Nanobody design against a PqqD family protein from Paracoccaceae

Target sequence: MSKNKFEVPSESIVHEEFDGDLVILNLETGQYFGLNLTASLIWNALMQGASADSLASINGISSTLQSFITRLVDLGLVVETTSPGTQPDPVLKKSLEDASAAPDLEIYDDLSDLILADPIHDVDNAEGWPKMPGQS

Starting nanobody, numbered sequentially along the chain: QVQLQESGGGLVQPGGSLRLSCTASESNVIRVIMGWYRQISGKERELVARIFILIGETDYSDSVKGRFTITRDNTKNTVYLQMNSLKRGDTAVYYCNALILDSFIPAQIWGQGTQVTVSS

Structure prediction before any mutation:
Amino acid sequence: MSKNKFEVPSESIVHEEFDGDLVILNLETGQYFGLNLTASLIWNALMQGASADSLASINGISSTLQSFITRLVDLGLVVETTSPGTQPDPVLKKSLEDASAAPDLEIYDDLSDLILADPIHDVDNAEGWPKMPGQS
Amino acid sequence: QVQLQESGGGLVQPGGSLRLSCTASESNVIRVIMGWYRQISGKERELVARIFILIGETDYSDSVKGRFTITRDNTKNTVYLQMNSLKRGDTAVYYCNALILDSFIPAQIWGQGTQVTVSS
Repeated sequence: MSKNKFEVPSESIVHEEFDGDLVILNLETGQYFGLNLTASLIWNALMQGASADSLASINGISSTLQSFITRLVDLGLVVETTSPGTQPDPVLKKSLEDASAAPDLEIYDDLSDLILADPIHDVDNAEGWPKMPGQS
Repeated sequence: QVQLQESGGGLVQPGGSLRLSCTASESNVIRVIMGWYRQISGKERELVARIFILIGETDYSDSVKGRFTITRDNTKNTVYLQMNSLKRGDTAVYYCNALILDSFIPAQIWGQGTQVTVSS
């Protein structure tokens, strides 16, 4: 388990909360990711600078944490730094201890064409932006 | 359901200025990109300017660079288009557009359009 902080590799990796769910968006690729509660808590801990080894002792997640962090790295959502990590915030640690499900995320990529296309001058064909309201 | 309310169009002389605004209705969605397209009579709709709401990055068409500036006010769910040094060729209907995520489903939402007329 890493003793170091993780960080997002680009300013284009952002997260938002939508209706109680954490969503991560990669604005460079147009992929977005829906995280369950446990995954959202782990993400928030990593964004606060917690190390993987500081989270590994937490009972509800100890067996699934490494594979989940590896998945985040493979998806290009985080990178390990050379800076030492910290313990998670006590409130967040308590929430992780109380979590009942393994961390999981779902991948969506149907935003990519809408972000990456030059909407009109480069895409006059069928692959362009959706039609305007009111066009028949 | 997100709706876009546009304002600020009108008639202006060449060299003049106008400021368009577009306010997204309050809703439980993530606004990814907002901006303006325009349709010059007899032509296809074209991008004018857009802003990535979450990070503030902007894109402009070459025809408006240096004359138009897009800005955001996320506290009001509003984007603004400051149009300076207007030319007769800028006469068009300007449409606000938003790319949103609604329950993990992307959608584009269009405003009703506002007429900008540059005429002496």

Every structure and binding outcome here comes from computation rather than experiment.

The first candidate makes two mutations in the nanobody's CDR3, Ser103Arg and Phe104Leu. Ser103 rests against target Phe18, while Phe104 lies on target Val23, Tyr32, Gly34 and Tyr108, with a backbone hydrogen bond to Tyr32. The predicted binding call is a gain, and this becomes the current lead. Both new residues keep those contacts, and binder Tyr37 reaches target Trp129. Leucine evidently can cover this patch without a ring, though the credit cannot be divided between the mutations.

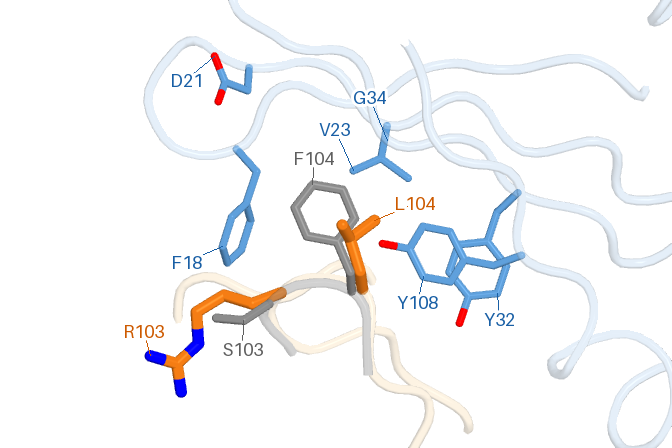
Phe104Leu and Ser103Arg near target Phe18, Val23, Tyr32 and Tyr108, with old side chains gray, new ones orange and target residues blue. Only one of the repeated predictions is pictured each time, with dashes for its possible hydrogen bonds; the description keeps to bonds found in a majority of the models.

Next come Val32Trp and Leu104Ile. In CDR1, Val32 only grazes target Leu25, Leu27, Leu111 and Ile115, while Leu104 covers the patch around target Tyr32. With this pair, predicted binding weakens sharply, and both are dropped. No reliable bound structure emerges, leaving no contacts to explain the result.

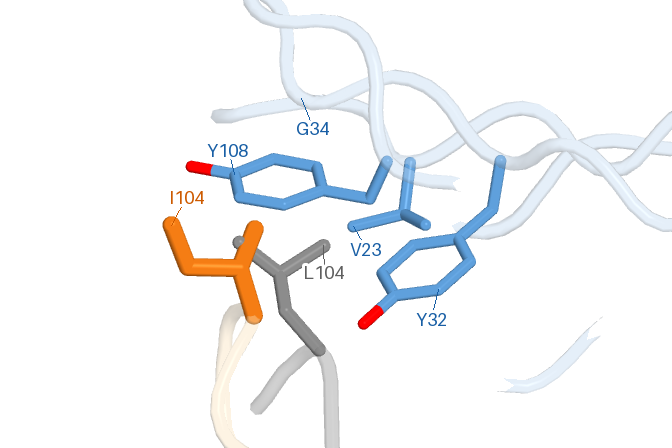
Leu104Ile with target Val23, Tyr32, Gly34 and Tyr108.

Val32Met and Arg103Tyr replace the same lightly touching valine and the arginine on target Phe18. They are predicted to impair binding severely, so the current lead stays. Met32 meets target Leu25 and Leu111, and Tyr103 adds target Val23, but the nanobody shifts and binder Asn28, Leu54 and Leu104 lose contacts. The extra bulk may gain local contact at the expense of the overall fit.

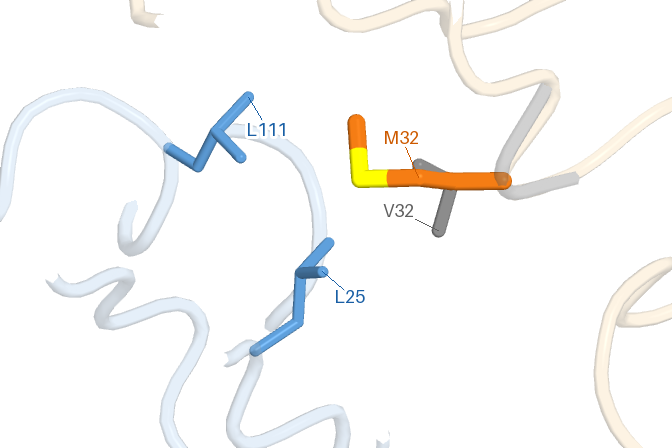
Val32Met with target Leu25 and Leu111, the old binder overlaid on the new pose.

Val32Trp is then tried alone, at the spot skimming the target's leucines and Ile115. The computed call is a large loss, and valine is kept. The nanobody docks differently, with no stable target contact for Trp32. The indole is probably too large here, which could be enough to explain the earlier result with Leu104Ile.

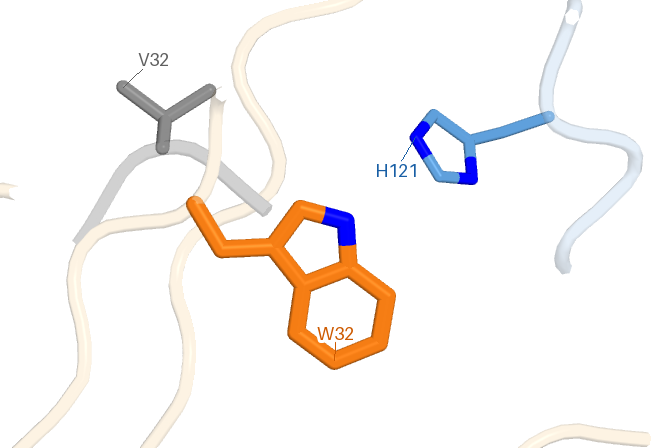
Val32Trp with target His121, the old binder overlaid on the new pose.

Another candidate pairs Asn28Arg with Leu104Ala. Asn28, in CDR1, touches target Phe18 and hydrogen-bonds to Asp19; Leu104 spans the patch from target Val23 to Tyr108. With these mutations, modelled binding falls steeply, and neither is retained. Arg28 loses the hydrogen bond and merely brushes Phe18. Ala104 keeps the backbone bond and the Tyr108 contact but seems too short to cover the rest. Either change could be responsible.

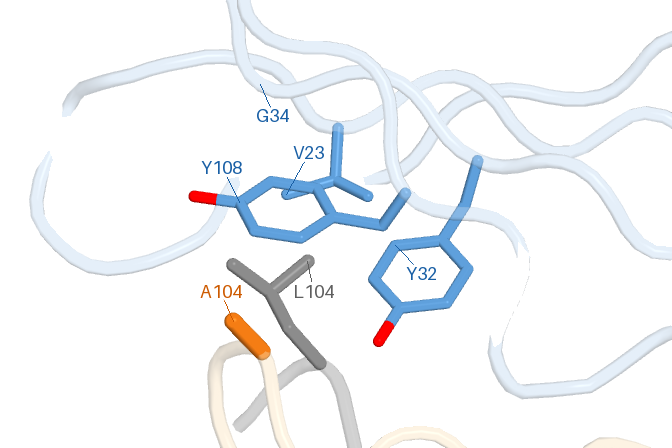
Leu104Ala with target Val23, Tyr32, Gly34 and Tyr108.

Leu54Met changes a CDR2 residue lying on target Val14 and Glu16, and the accompanying Ile105Pro changes a CDR3 residue with no lasting target contact. The pair is predicted to impair binding greatly and is discarded. Met54 touches only Val14, Pro105 grazes target Asp110, and binder Asn28 and Leu104 lose some packing. Proline restricts the backbone and may unseat neighboring Leu104, although its effect is not isolated.

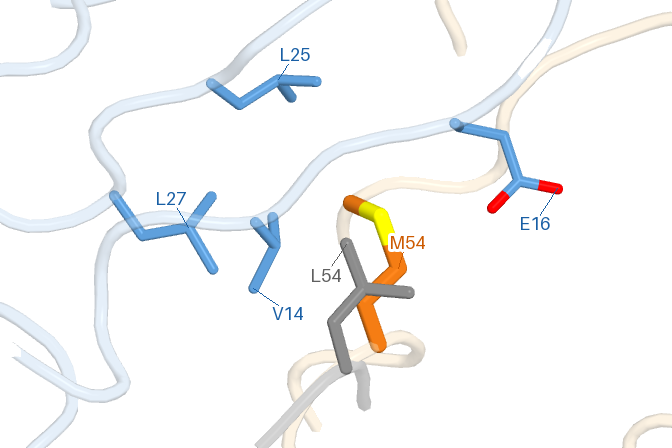
Leu54Met with target Val14, Glu16, Leu25 and Leu27.

Ala107Gly removes a methyl group from a CDR3 residue that has no consistent contact with the target. The predicted call is essentially no change, so the current lead stands. Gly107 also stays clear of the target, suggesting the methyl matters little. A salt bridge appears between binder Arg103 and target Asp19, without evident benefit.

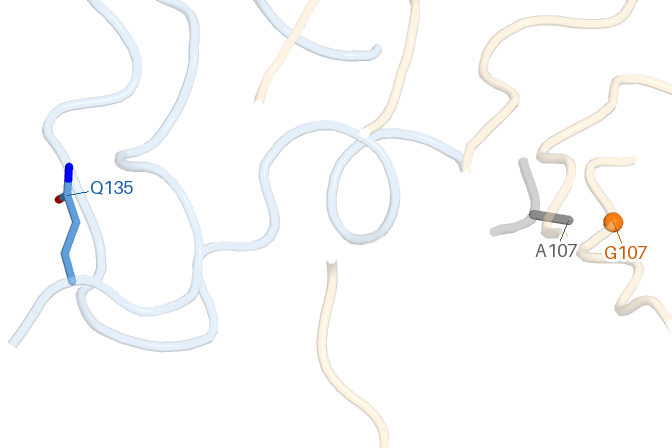
Ala107Gly with target Gln135.

Ile30Thr and Leu104His put polar side chains at two hydrophobic positions. Ile30, in CDR1, contacts target Glu16 and Val23, and Leu104 also touches Val23 within its patch. With both, expected binding weakens greatly, and they are set aside. The pose moves and neither new residue reaches Val23, though His104 keeps the backbone bond. This part of the target probably prefers nonpolar cover.

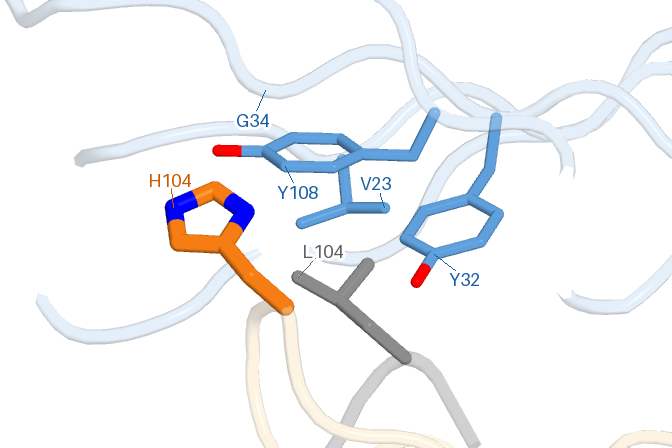
Leu104His with target Val23, Tyr32, Gly34 and Tyr108.

Leu99Val and Arg103Ile both alter CDR3, where Leu99 sits against target Leu111 and Leu114 and Arg103 against Phe18. They scarcely move predicted binding and are not carried forward. In a shifted pose, Val99 keeps only Leu114, while Ile103 still lies on Phe18. Serine, arginine and isoleucine all make that contact, so a charge at 103 appears dispensable.

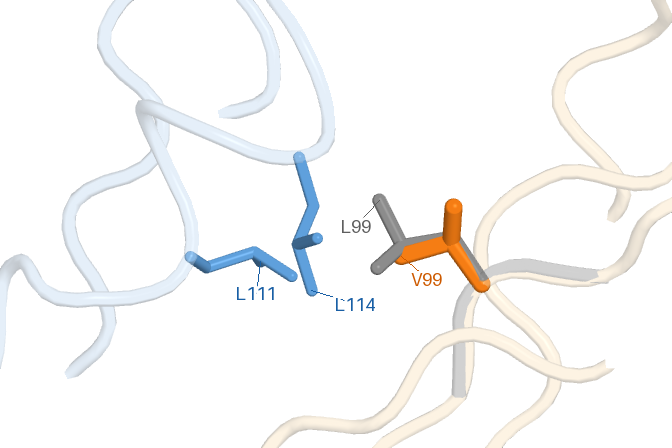
Leu99Val with target Leu111 and Leu114, the old binder overlaid on the new pose.

Leu54Tyr replaces the CDR2 leucine on target Val14 and Glu16. The computed call is a gain, making this the current lead. Tyr54 keeps Val14 and hydrogen-bonds to Glu16. Binder Val32 settles onto target Ile115, Ile55 reaches target Glu11, and Arg103 pairs with target Asp19, while Leu101 and Leu104 lose some contact. A ring with a hydroxyl plausibly suits a spot where nonpolar and acidic residues meet.

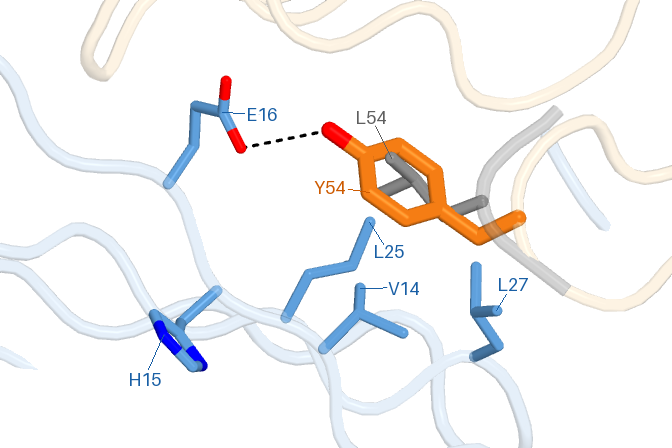
Leu54Tyr with target Val14, His15, Glu16, Leu25 and Leu27.

Ile33Thr changes a CDR1 residue that leans on target Ile115. With it, predicted binding holds roughly steady, and the current lead keeps isoleucine. The pose shifts and Thr33 has no persistent target contact, so the original packing apparently contributes little.

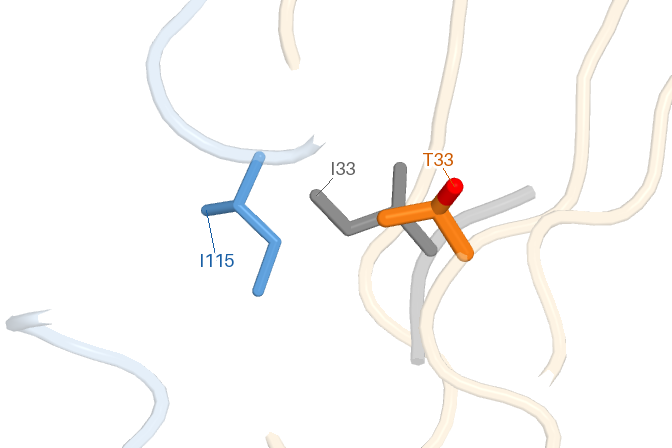
Ile33Thr with target Ile115.

Phe52Ile and Leu101Phe remove a ring from CDR2 and add one to CDR3. Phe52 contacts target Ile115, and Leu101 now contacts only target Tyr32. The pair is predicted to improve binding and becomes the current lead. Ile52 only skims target Leu27 and Ile115, whereas Phe101 spans target Leu25, Tyr32, Leu111 and Leu114. Binder Asn28 gains a hydrogen bond to the backbone of target Glu17, and Glu44 one to target His121, while Tyr54 loses its bond to Glu16. Filling the hydrophobic space between the target's strands and helix is a likely reason, though neither mutation is tested alone.

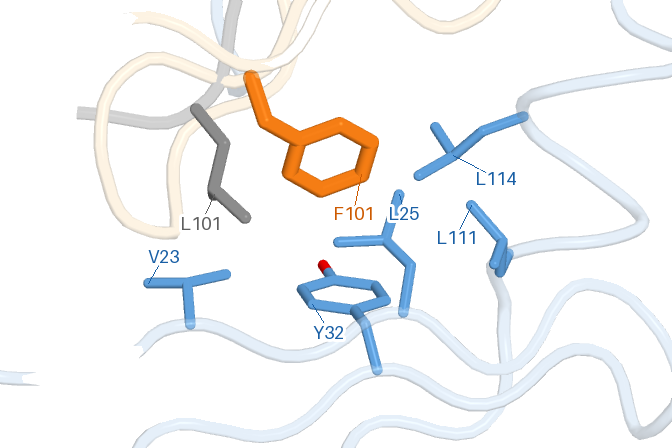
Leu101Phe with target Val23, Leu25, Tyr32, Leu111 and Leu114.

Val32Ile and Tyr54Leu alter the residues on target Ile115 and Val14, respectively. The modelled call is a large loss, and the current lead is unchanged. Ile32 contacts target Leu25 instead, and Leu54 lies on Val14 and Glu16. The nanobody shifts, costing binder Asn28 its bond to target Glu17 and Ile30 its contact with Leu25. Both undoing the tyrosine and enlarging position 32 may contribute.

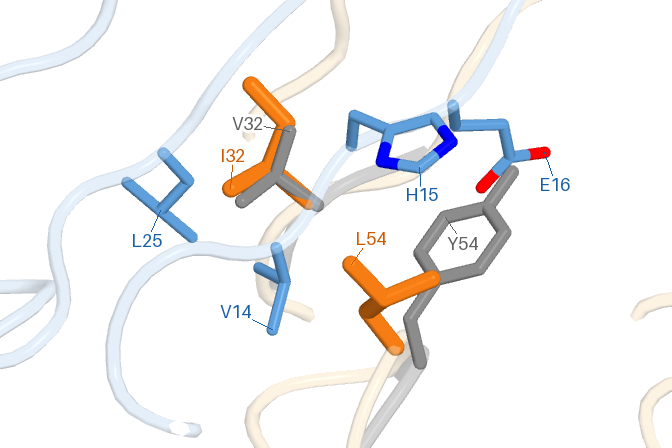
Tyr54Leu and Val32Ile with target Val14, His15, Glu16 and Leu25, the old binder overlaid on the new pose.

Arg50Pro replaces a CDR2 arginine that hydrogen-bonds to the backbone of target Ile115. With it, predicted binding drops sharply, so arginine stays. Pro50 touches target Met132 in a displaced pose, and binder Asn28, Ile30 and Val32 lose contacts while Val32 and Ile33 meet target Trp129. The arginine may anchor the pose, though proline could also distort the nanobody's backbone.

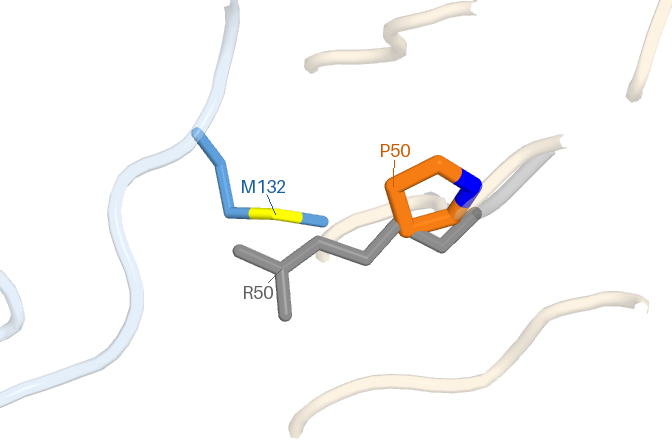
Arg50Pro with target Met132, the old binder overlaid on the new pose.

Arg50Phe and Gln108Phe replace that same hydrogen-bonding arginine and a CDR3 glutamine resting on target Pro119. They are predicted to impair binding heavily and are not kept. Phe50 meets target Pro130, and Phe108 meets target Leu114, Ile115 and His121. The pose shifts with the same CDR1 losses as under Arg50Pro, which points to the missing arginine as a shared cause.

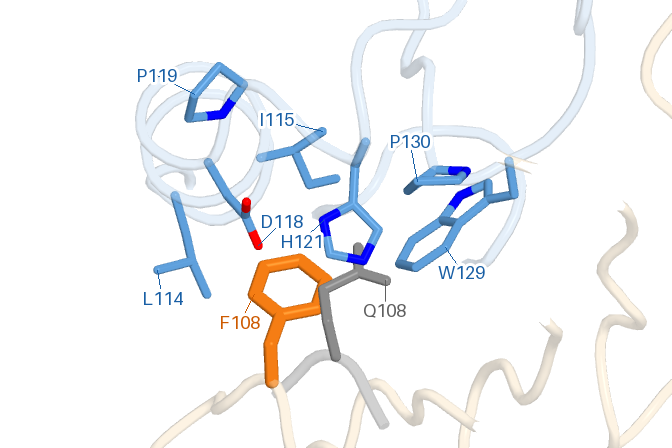
Gln108Phe with target Leu114, Ile115, Pro119 and His121.

The best design overall carries Phe52Ile, Leu54Tyr, Leu101Phe, Ser103Arg and Phe104Leu. It is predicted to bind far better than the starting nanobody, with a confidently modelled interface.

Final sequence: QVQLQESGGGLVQPGGSLRLSCTASESNVIRVIMGWYRQISGKERELVARIIIYIGETDYSDSVKGRFTITRDNTKNTVYLQMNSLKRGDTAVYYCNALIFDRLIPAQIWGQGTQVTVSS

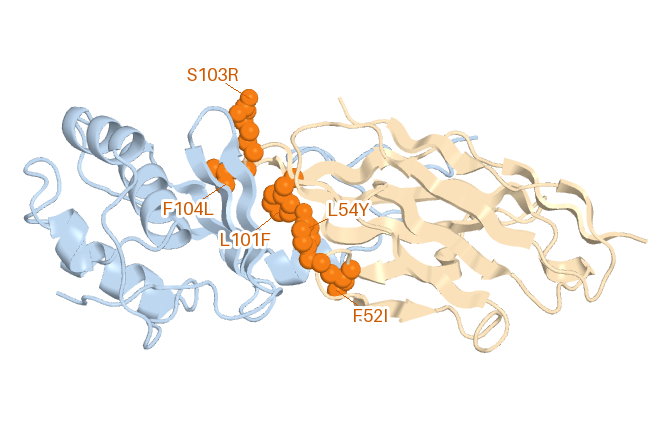
The final complex, with the target pale blue, the binder pale orange and side chains that differ from the start as orange spheres.

For this target, the predictions favor hydrophobic cover across its strands and helix. Binder Phe101 bridges target Leu25 and Tyr32 to Leu111 and Leu114, Leu104 covers target Val23, Tyr32, Gly34 and Tyr108, and Ile30 lies on target Phe18, Val23 and Leu25. Around that core they favor tyrosine at binder 54 against target Val14, a compact valine at 32, and arginine at 50 to reach the backbone of target Ile115. Binder Asn28 adds a polar contact at the edge, and framework residues Tyr37, Arg45 and Trp110 rest on the target loop at Pro119 and Ile120. Binder positions 33, 99, 103 and 107 appear to tolerate some change.

The predictions argue against enlarging binder position 32 or replacing Arg50. On the weaker evidence of paired mutations, they also disfavor a small or polar residue at 104, threonine at 30, arginine at 28 and proline at 105. New contacts alone are a poor guide, since several candidates gain them while shifting into poses predicted to bind far worse.